# Designing a minibinder against sarcosine oxidase subunit gamma

The target is the gamma subunit of sarcosine oxidase, or possibly one domain of it, from an unclassified Mesorhizobium.

Target sequence: MTDLSHGRTAIRIAGPKAEWVLAKFFAIDFALPAFPIGSGRSTTHHDVFAQIQRTGADQFDIYVFRSFARSFWKALCHASEEVGYEVQ

Starting binder, 89 residues: GRRTLRLFGGVLIEILDEDMVRRAVRYWRRRGIDPDRSVRVPFDGEPAALYLRRDPETGRLRLFLRLLDPDEADEPLVNFDEVLSDDDQ

The two are predicted to dock like this:
Amino acid sequence: MTDLSHGRTAIRIAGPKAEWVLAKFFAIDFALPAFPIGSGRSTTHHDVFAQIQRTGADQFDIYVFRSFARSFWKALCHASEEVGYEVQ
Amino acid sequence: GRRTLRLFGGVLIEILDEDMVRRAVRYWRRRGIDPDRSVRVPFDGEPAALYLRRDPETGRLRLFLRLLDPDEADEPLVNFDEVLSDDDQ
Repeated sequence: MTDLSHGRTAIRIAGPKAEWVLAKFFAIDFALPAFPIGSGRSTTHHDVFAQIQRTGADQFDIYVFRSFARSFWKALCHASEEVGYEVQ
Repeated sequence: GRRTLRLFGGVLIEILDEDMVRRAVRYWRRRGIDPDRSVRVPFDGEPAALYLRRDPETGRLRLFLRLLDPDEADEPLVNFDEVLSDDDQ
């Protein structure tokens, strides 16, 4: 369990599509009625344990162990890129 | 000219790790980078940008990450660990 001895790091995702991006990773209902502001959930995705707090209407703070942080951030960036796919 | 920080499909991604923010601030200062300029880094072979922005309410510097569109990737990439590592370089 050496990875767990190094503590956690946090990333914040914010914006009108934050729920949609997070729903791609976690089997949680992120809609405001199911996940009120100020509440938190603990969950996993592909062996990444995450503690997720809704800190605003369109804002979430996500805590993961530092050893998993870079792979999680990369995946989150990719999911955010998919949200930006639009036809103009 | 300065550019407004662009949303990634309607989201912003912020790195909250205080040590990483501190290291990024040192990198900007050590390299003399304009505070309004991003630093470009690779993420699994894809170009991304790190941004420092001052929070108007708290005065603290905040660190943001986004992937770059193909037409934004016109500057050299800097190694991710060089910007955010534990190195006091």

The site centres on a target strand, R8 to A14, and a neighbouring helix bearing R70, W73, K74 and C77. The binder's first strand pairs with the target strand through backbone hydrogen bonds, while binder side chains such as F43, L67 and F80 rest against the helix.

Nothing here is measured in a lab: every structure and every effect is a computational prediction. Each variant is made from, and compared with, the best design so far, called the parent.

## 1. L7R

With L7R, predicted binding is stronger. Neither leucine nor arginine at this binder loop position keeps a steady contact with the target. Binder V11 gains a backbone hydrogen bond with target E86, so the effect may be indirect, through the way the loop settles. This variant becomes the parent.

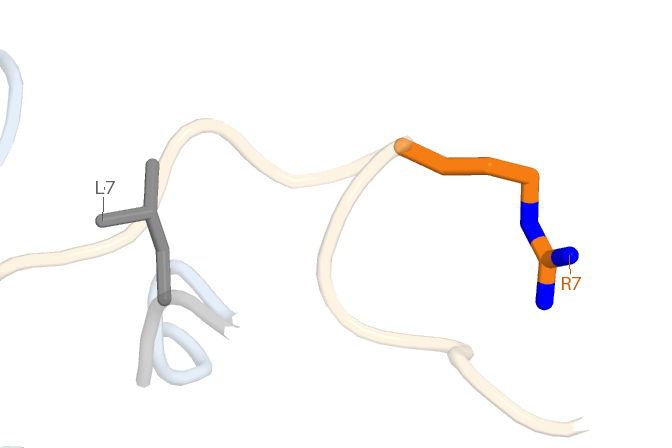
L7R, with no target residue near enough to draw; close-ups show the old side chain in gray, the new in orange and target residues in blue. Only one of the repeated predictions is pictured each time, with dashes for its possible hydrogen bonds; only those that persist from model to model count as bonds in the text.

## 2. E14R

E14R is predicted to be very damaging. In the parent, this first-strand glutamate pairs its backbone with target R12, and in the starting design the two also form a salt bridge. The variant cannot be placed reliably on the target, plausibly because two positive side chains would lie side by side.

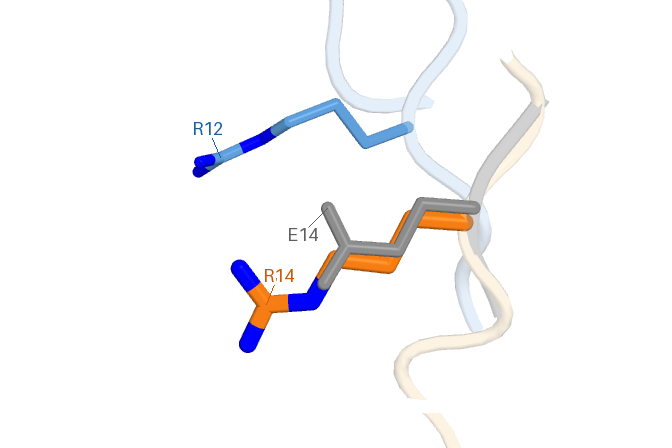
E14R with target R12.

## 3. L67Y

L67Y gives a poorer predicted binder. The loop leucine lies against target C77, H78, E81 and Y85, with a backbone hydrogen bond to Y85. Tyrosine only grazes target V21, the binder shifts, and binder V11 and I13 lose contacts. The larger, polar ring probably does not fit where leucine sits.

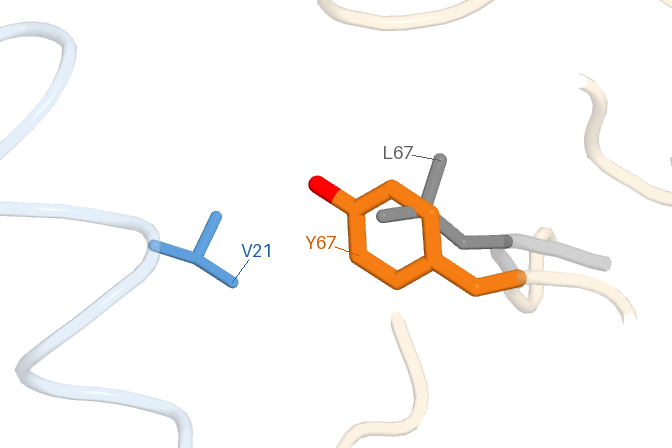
L67Y with target V21, the old binder overlaid on the new pose.

## 4. F80H

Predicted binding is far weaker with F80H. Phenylalanine, in the binder's second helix, rests on target R70, whereas the variant has no dependable binding position. A smaller, more polar ring may be a poorer partner for arginine, although this one contact hardly explains so large a loss.

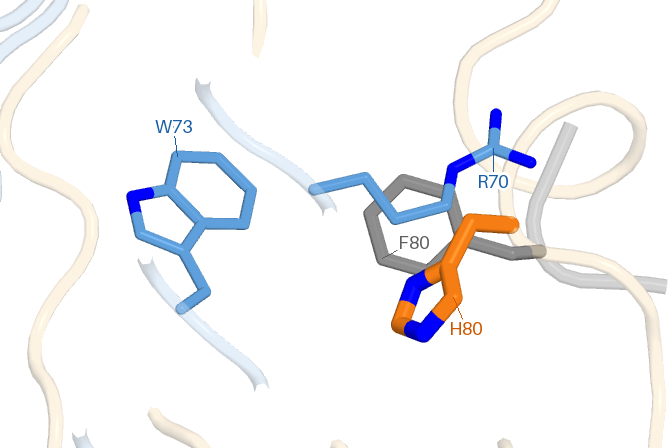
F80H overlaid on the earlier pose, with target R70 and W73.

## 5. E14F

The E14F variant is expected to be a much weaker binder. The parent's backbone pairing with target R12 gives way to an uncertain complex. Phenylalanine is uncharged, so repulsion cannot account for both mutations at this position; losing glutamate itself seems to matter.

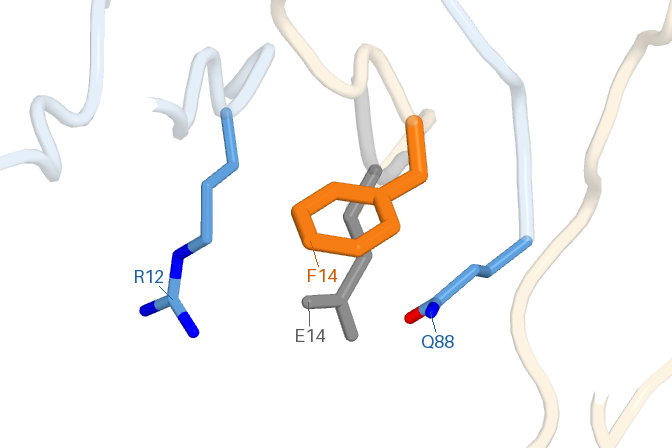
E14F with target R12 and Q88.

## 6. G10Q, E14V and L16Q

Together, G10Q, E14V and L16Q make predicted binding far weaker. In the parent, binder G10 brushes the target loop from G15 to K17, E14 pairs with target R12, and L16 covers target A10, I11, R12 and D61. No convincing arrangement emerges for the variant. Losing the glutamate could suffice, but the three effects cannot be separated.

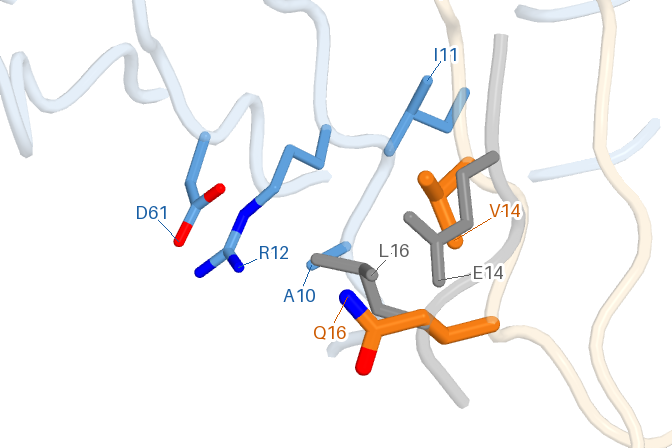
L16Q and E14V with target A10, I11, R12 and D61.

## 7. D81S

D81S is predicted to be damaging. Aspartate in the binder's second helix forms a salt bridge with target R70, which serine scarcely reaches. The likely cost is the loss of a negative charge that complements the arginine.

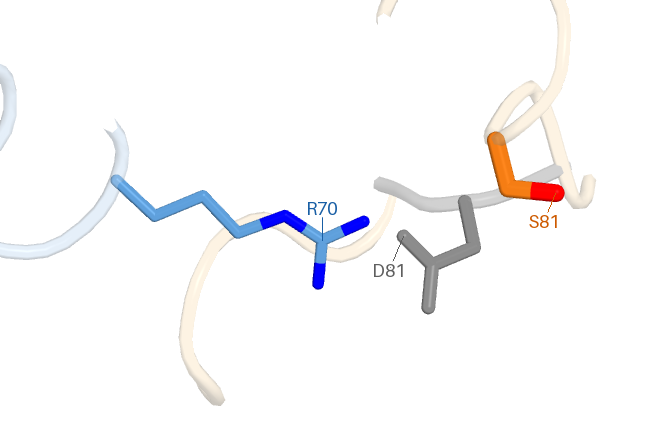
D81S with target R70.

## 8. V11F

V11F yields a far poorer predicted binder. Valine, in the loop just before the binder's first strand, nestles against target I13, K17 and A18 and makes the backbone bond with E86. Phenylalanine keeps target I13 but trades the rest for G15, V21 and S80. Binder I13, R66 and L67 each lose a contact too, suggesting that the bulky ring disturbs nearby packing.

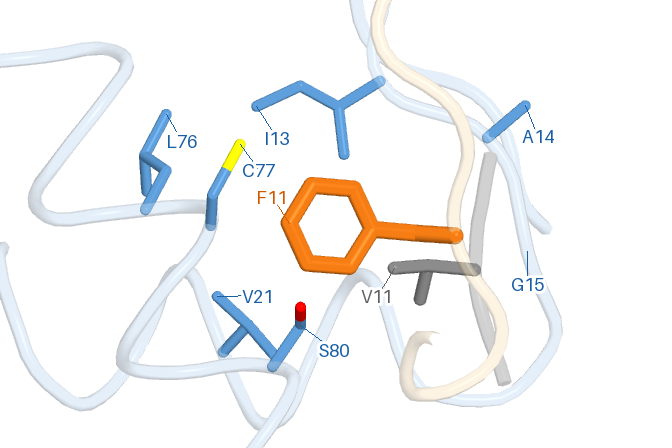
V11F with target residues including I13, G15, V21 and S80.

## 9. L16M

With L16M, predicted binding is much weaker. Methionine, just past the binder's first strand, retains the backbone bond and packing with target A10 but loses leucine's contacts with target I11, R12 and D61. The binder shifts, giving up the hydrogen bond from its D17 to target T9 and the salt bridge from its D44 to target K74. Both side chains are hydrophobic, so leucine's branched shape probably matters.

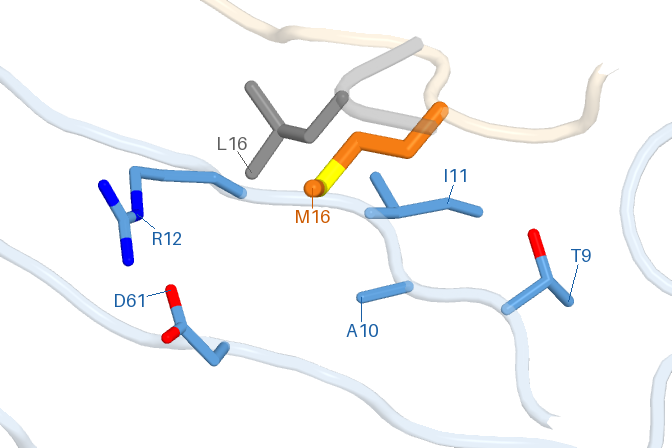
L16M with target T9, A10, I11, R12 and D61.

## 10. A48L

A48L is predicted to be advantageous. Alanine in the binder's third strand makes no lasting target contact, while leucine reaches target K74 and C77. The longer side chain appears to fill space against the helix, outweighing the contact that binder F43 loses with K74. The new parent carries L7R and A48L.

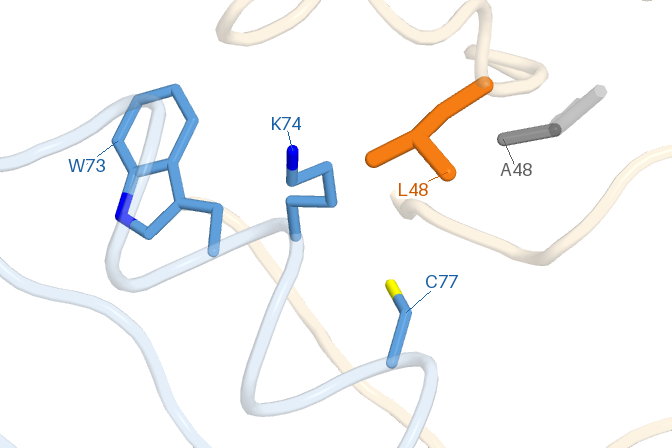
A48L with target W73, K74 and C77.

## 11. V11I, I13V and F80Y

Combining V11I, I13V and F80Y gives a better predicted binder. At binder position 11, isoleucine keeps target I13 and A18, drops K17 and adds V21, S80 and V83. At binder position 13, the shorter valine keeps target I11 but no longer reaches L76 or C77. Binder Y80 lies against target R70, where F80 has no steady contact in this parent.

One aliphatic side chain grows as its neighbour shrinks, which may improve the fit, but no single mutation can be credited. Binder L48 also loses its contact with target C77. All three mutations pass into the parent.

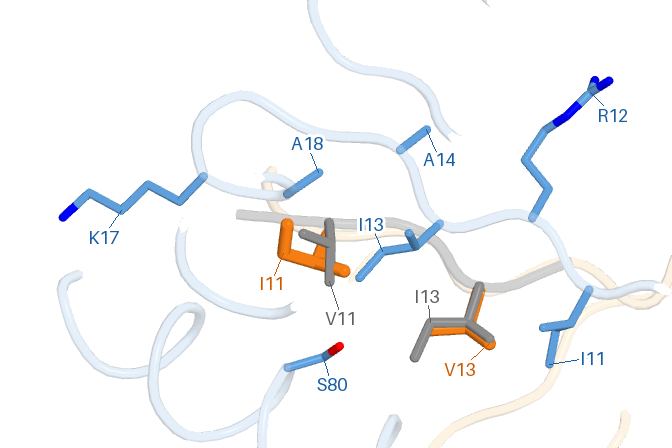
V11I and I13V with target residues including I11, I13, A18 and S80.

## 12. F43I

F43I is predicted to be tolerated, with little change in binding. In the binder's second strand, isoleucine touches target R70 and W73 just as phenylalanine does, though binder L48 loses target K74. Hydrophobic bulk seems sufficient here without an aromatic ring. The parent keeps F43.

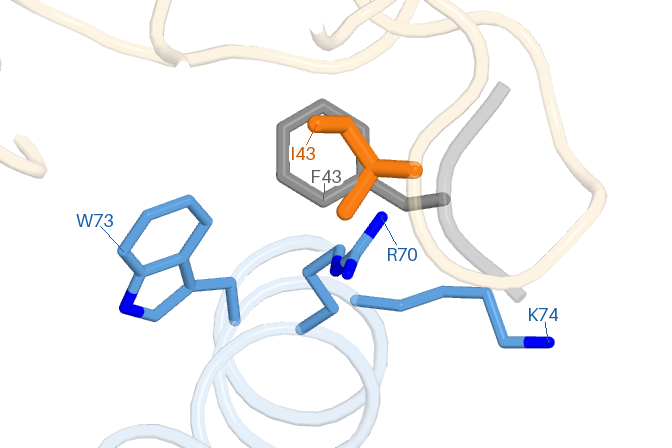
F43I with target R70, W73 and K74.

## 13. G9A, F43I and D69L

G9A, F43I and D69L together leave predicted binding about the same. Binder A9 gains a glancing contact with target P16, I43 again meets target R70 and W73, and loop position 69 stays out of steady contact. Binder V13 gains target L76, while binder I11 and L48 lose some packing. None of these mutations is kept.

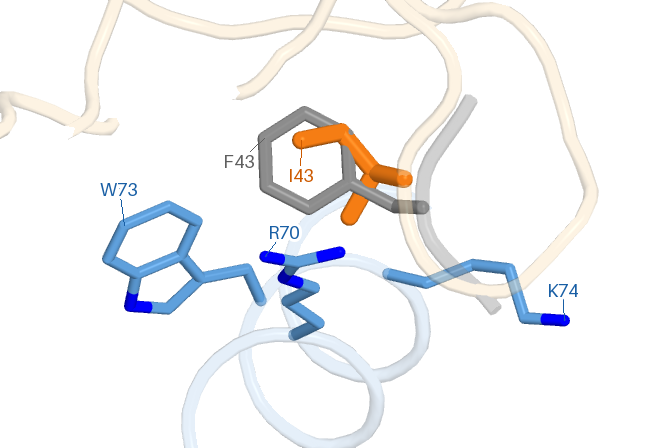
F43I in the triple variant, with target R70, W73 and K74.

## 14. G9A, L12D and D69L

The variant with G9A, L12D and D69L is expected to be a weaker binder. Binder A9 only skims target K17, L69 makes no steady contact, and D12 preserves leucine's backbone bond with target A14. Because the other two mutations are tolerated in variant 13, suspicion falls on L12D, though it is not tested alone. The contacts show no clear cause; aspartate's low tendency to form strands is one possibility.

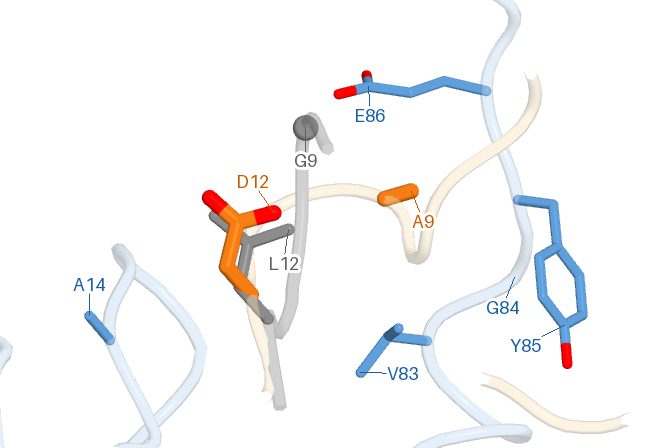
G9A and L12D with target A14 and V83 to E86, the old binder overlaid on the new pose.

## 15. D69L

On its own, D69L leaves predicted binding essentially unchanged. Neither side chain at this binder loop position engages the target steadily, which probably explains why removing the charge matters so little. The parent retains D69.

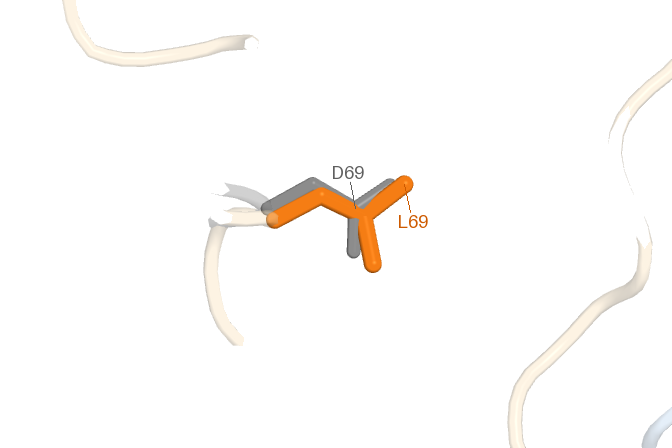
D69L, with no target residue near enough to draw.

## 16. L5Q, L12V and E14D

Predicted binding is far weaker with L5Q, L12V and E14D. In the parent, binder L5 touches target V87, while L12 and E14 pair with target A14 and R12. The variant has no trustworthy placement. Aspartate keeps the charge but has a shorter reach, which might matter at position 14, yet either accompanying mutation could also be responsible.

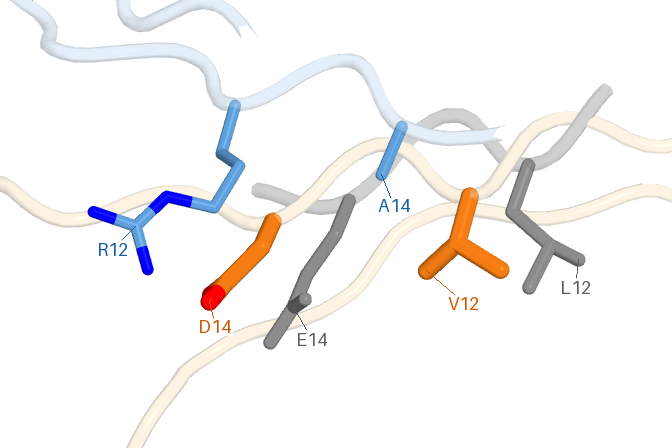
L12V and E14D with target R12 and A14.

## 17. R2M, L12I and R66Q

R2M, L12I and R66Q produce a poorer predicted binder. Binder position 2 has no steady contact either way, I12 keeps the backbone bond with target A14, and fourth-strand position 66 loses a faint contact with target C77. Elsewhere, binder L48 and Y80 gain packing, but D44 loses its salt bridge with target K74, and binder I11 and E46 lose packing with target V83 and H78. These losses may outweigh the gains, though they cannot be assigned to one mutation.

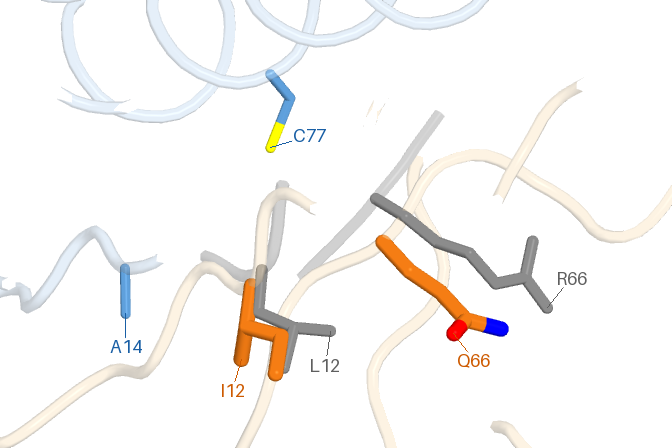
L12I and R66Q with target A14 and C77.

## The final design and what the target wants

The best design is variant 11, carrying L7R, V11I, I13V, A48L and F80Y. Its predicted binding is far stronger than that of the starting design, and its interface is modelled with confidence.

Final sequence: GRRTLRRFGGILVEILDEDMVRRAVRYWRRRGIDPDRSVRVPFDGEPLALYLRRDPETGRLRLFLRLLDPDEADEPLVNYDEVLSDDDQ

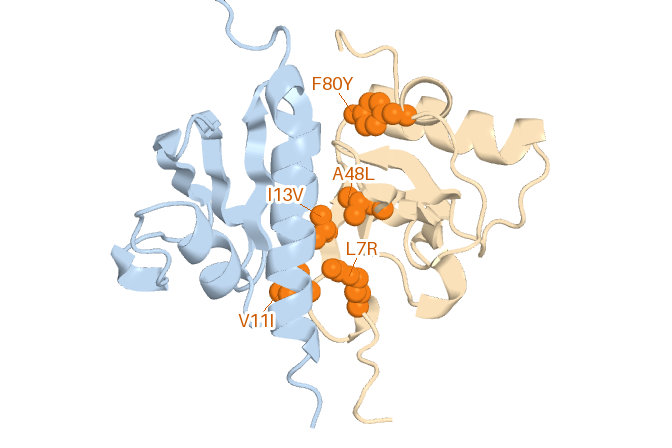
The final complex, with the target pale blue, the binder pale orange and side chains that differ from the start as orange spheres.

Along the target strand, the predictions favor backbone pairing from binder positions 12, 14 and 16 to target A14, R12 and A10. Side chains count here too: glutamate is favored at 14 and leucine at 16. Leucine is also the safest choice at 12, although its replacements appear only in combinations. Binder positions 11 and 13 suit modest, branched hydrophobic residues.

Along the target helix, the predictions favor leucine at binder positions 48 and 67, and phenylalanine or isoleucine at 43. Target R70 is best met by phenylalanine or tyrosine at binder position 80 and aspartate at 81. Binder D44 supplies another salt bridge, to target K74, though it is never mutated. Outside the direct contacts, arginine is favored over leucine at binder position 7.

The binder changes to avoid, on these predictions, are large rings at 11 or 67, replacing the glutamate at 14, methionine at 16, histidine at 80 and removing the charge at 81.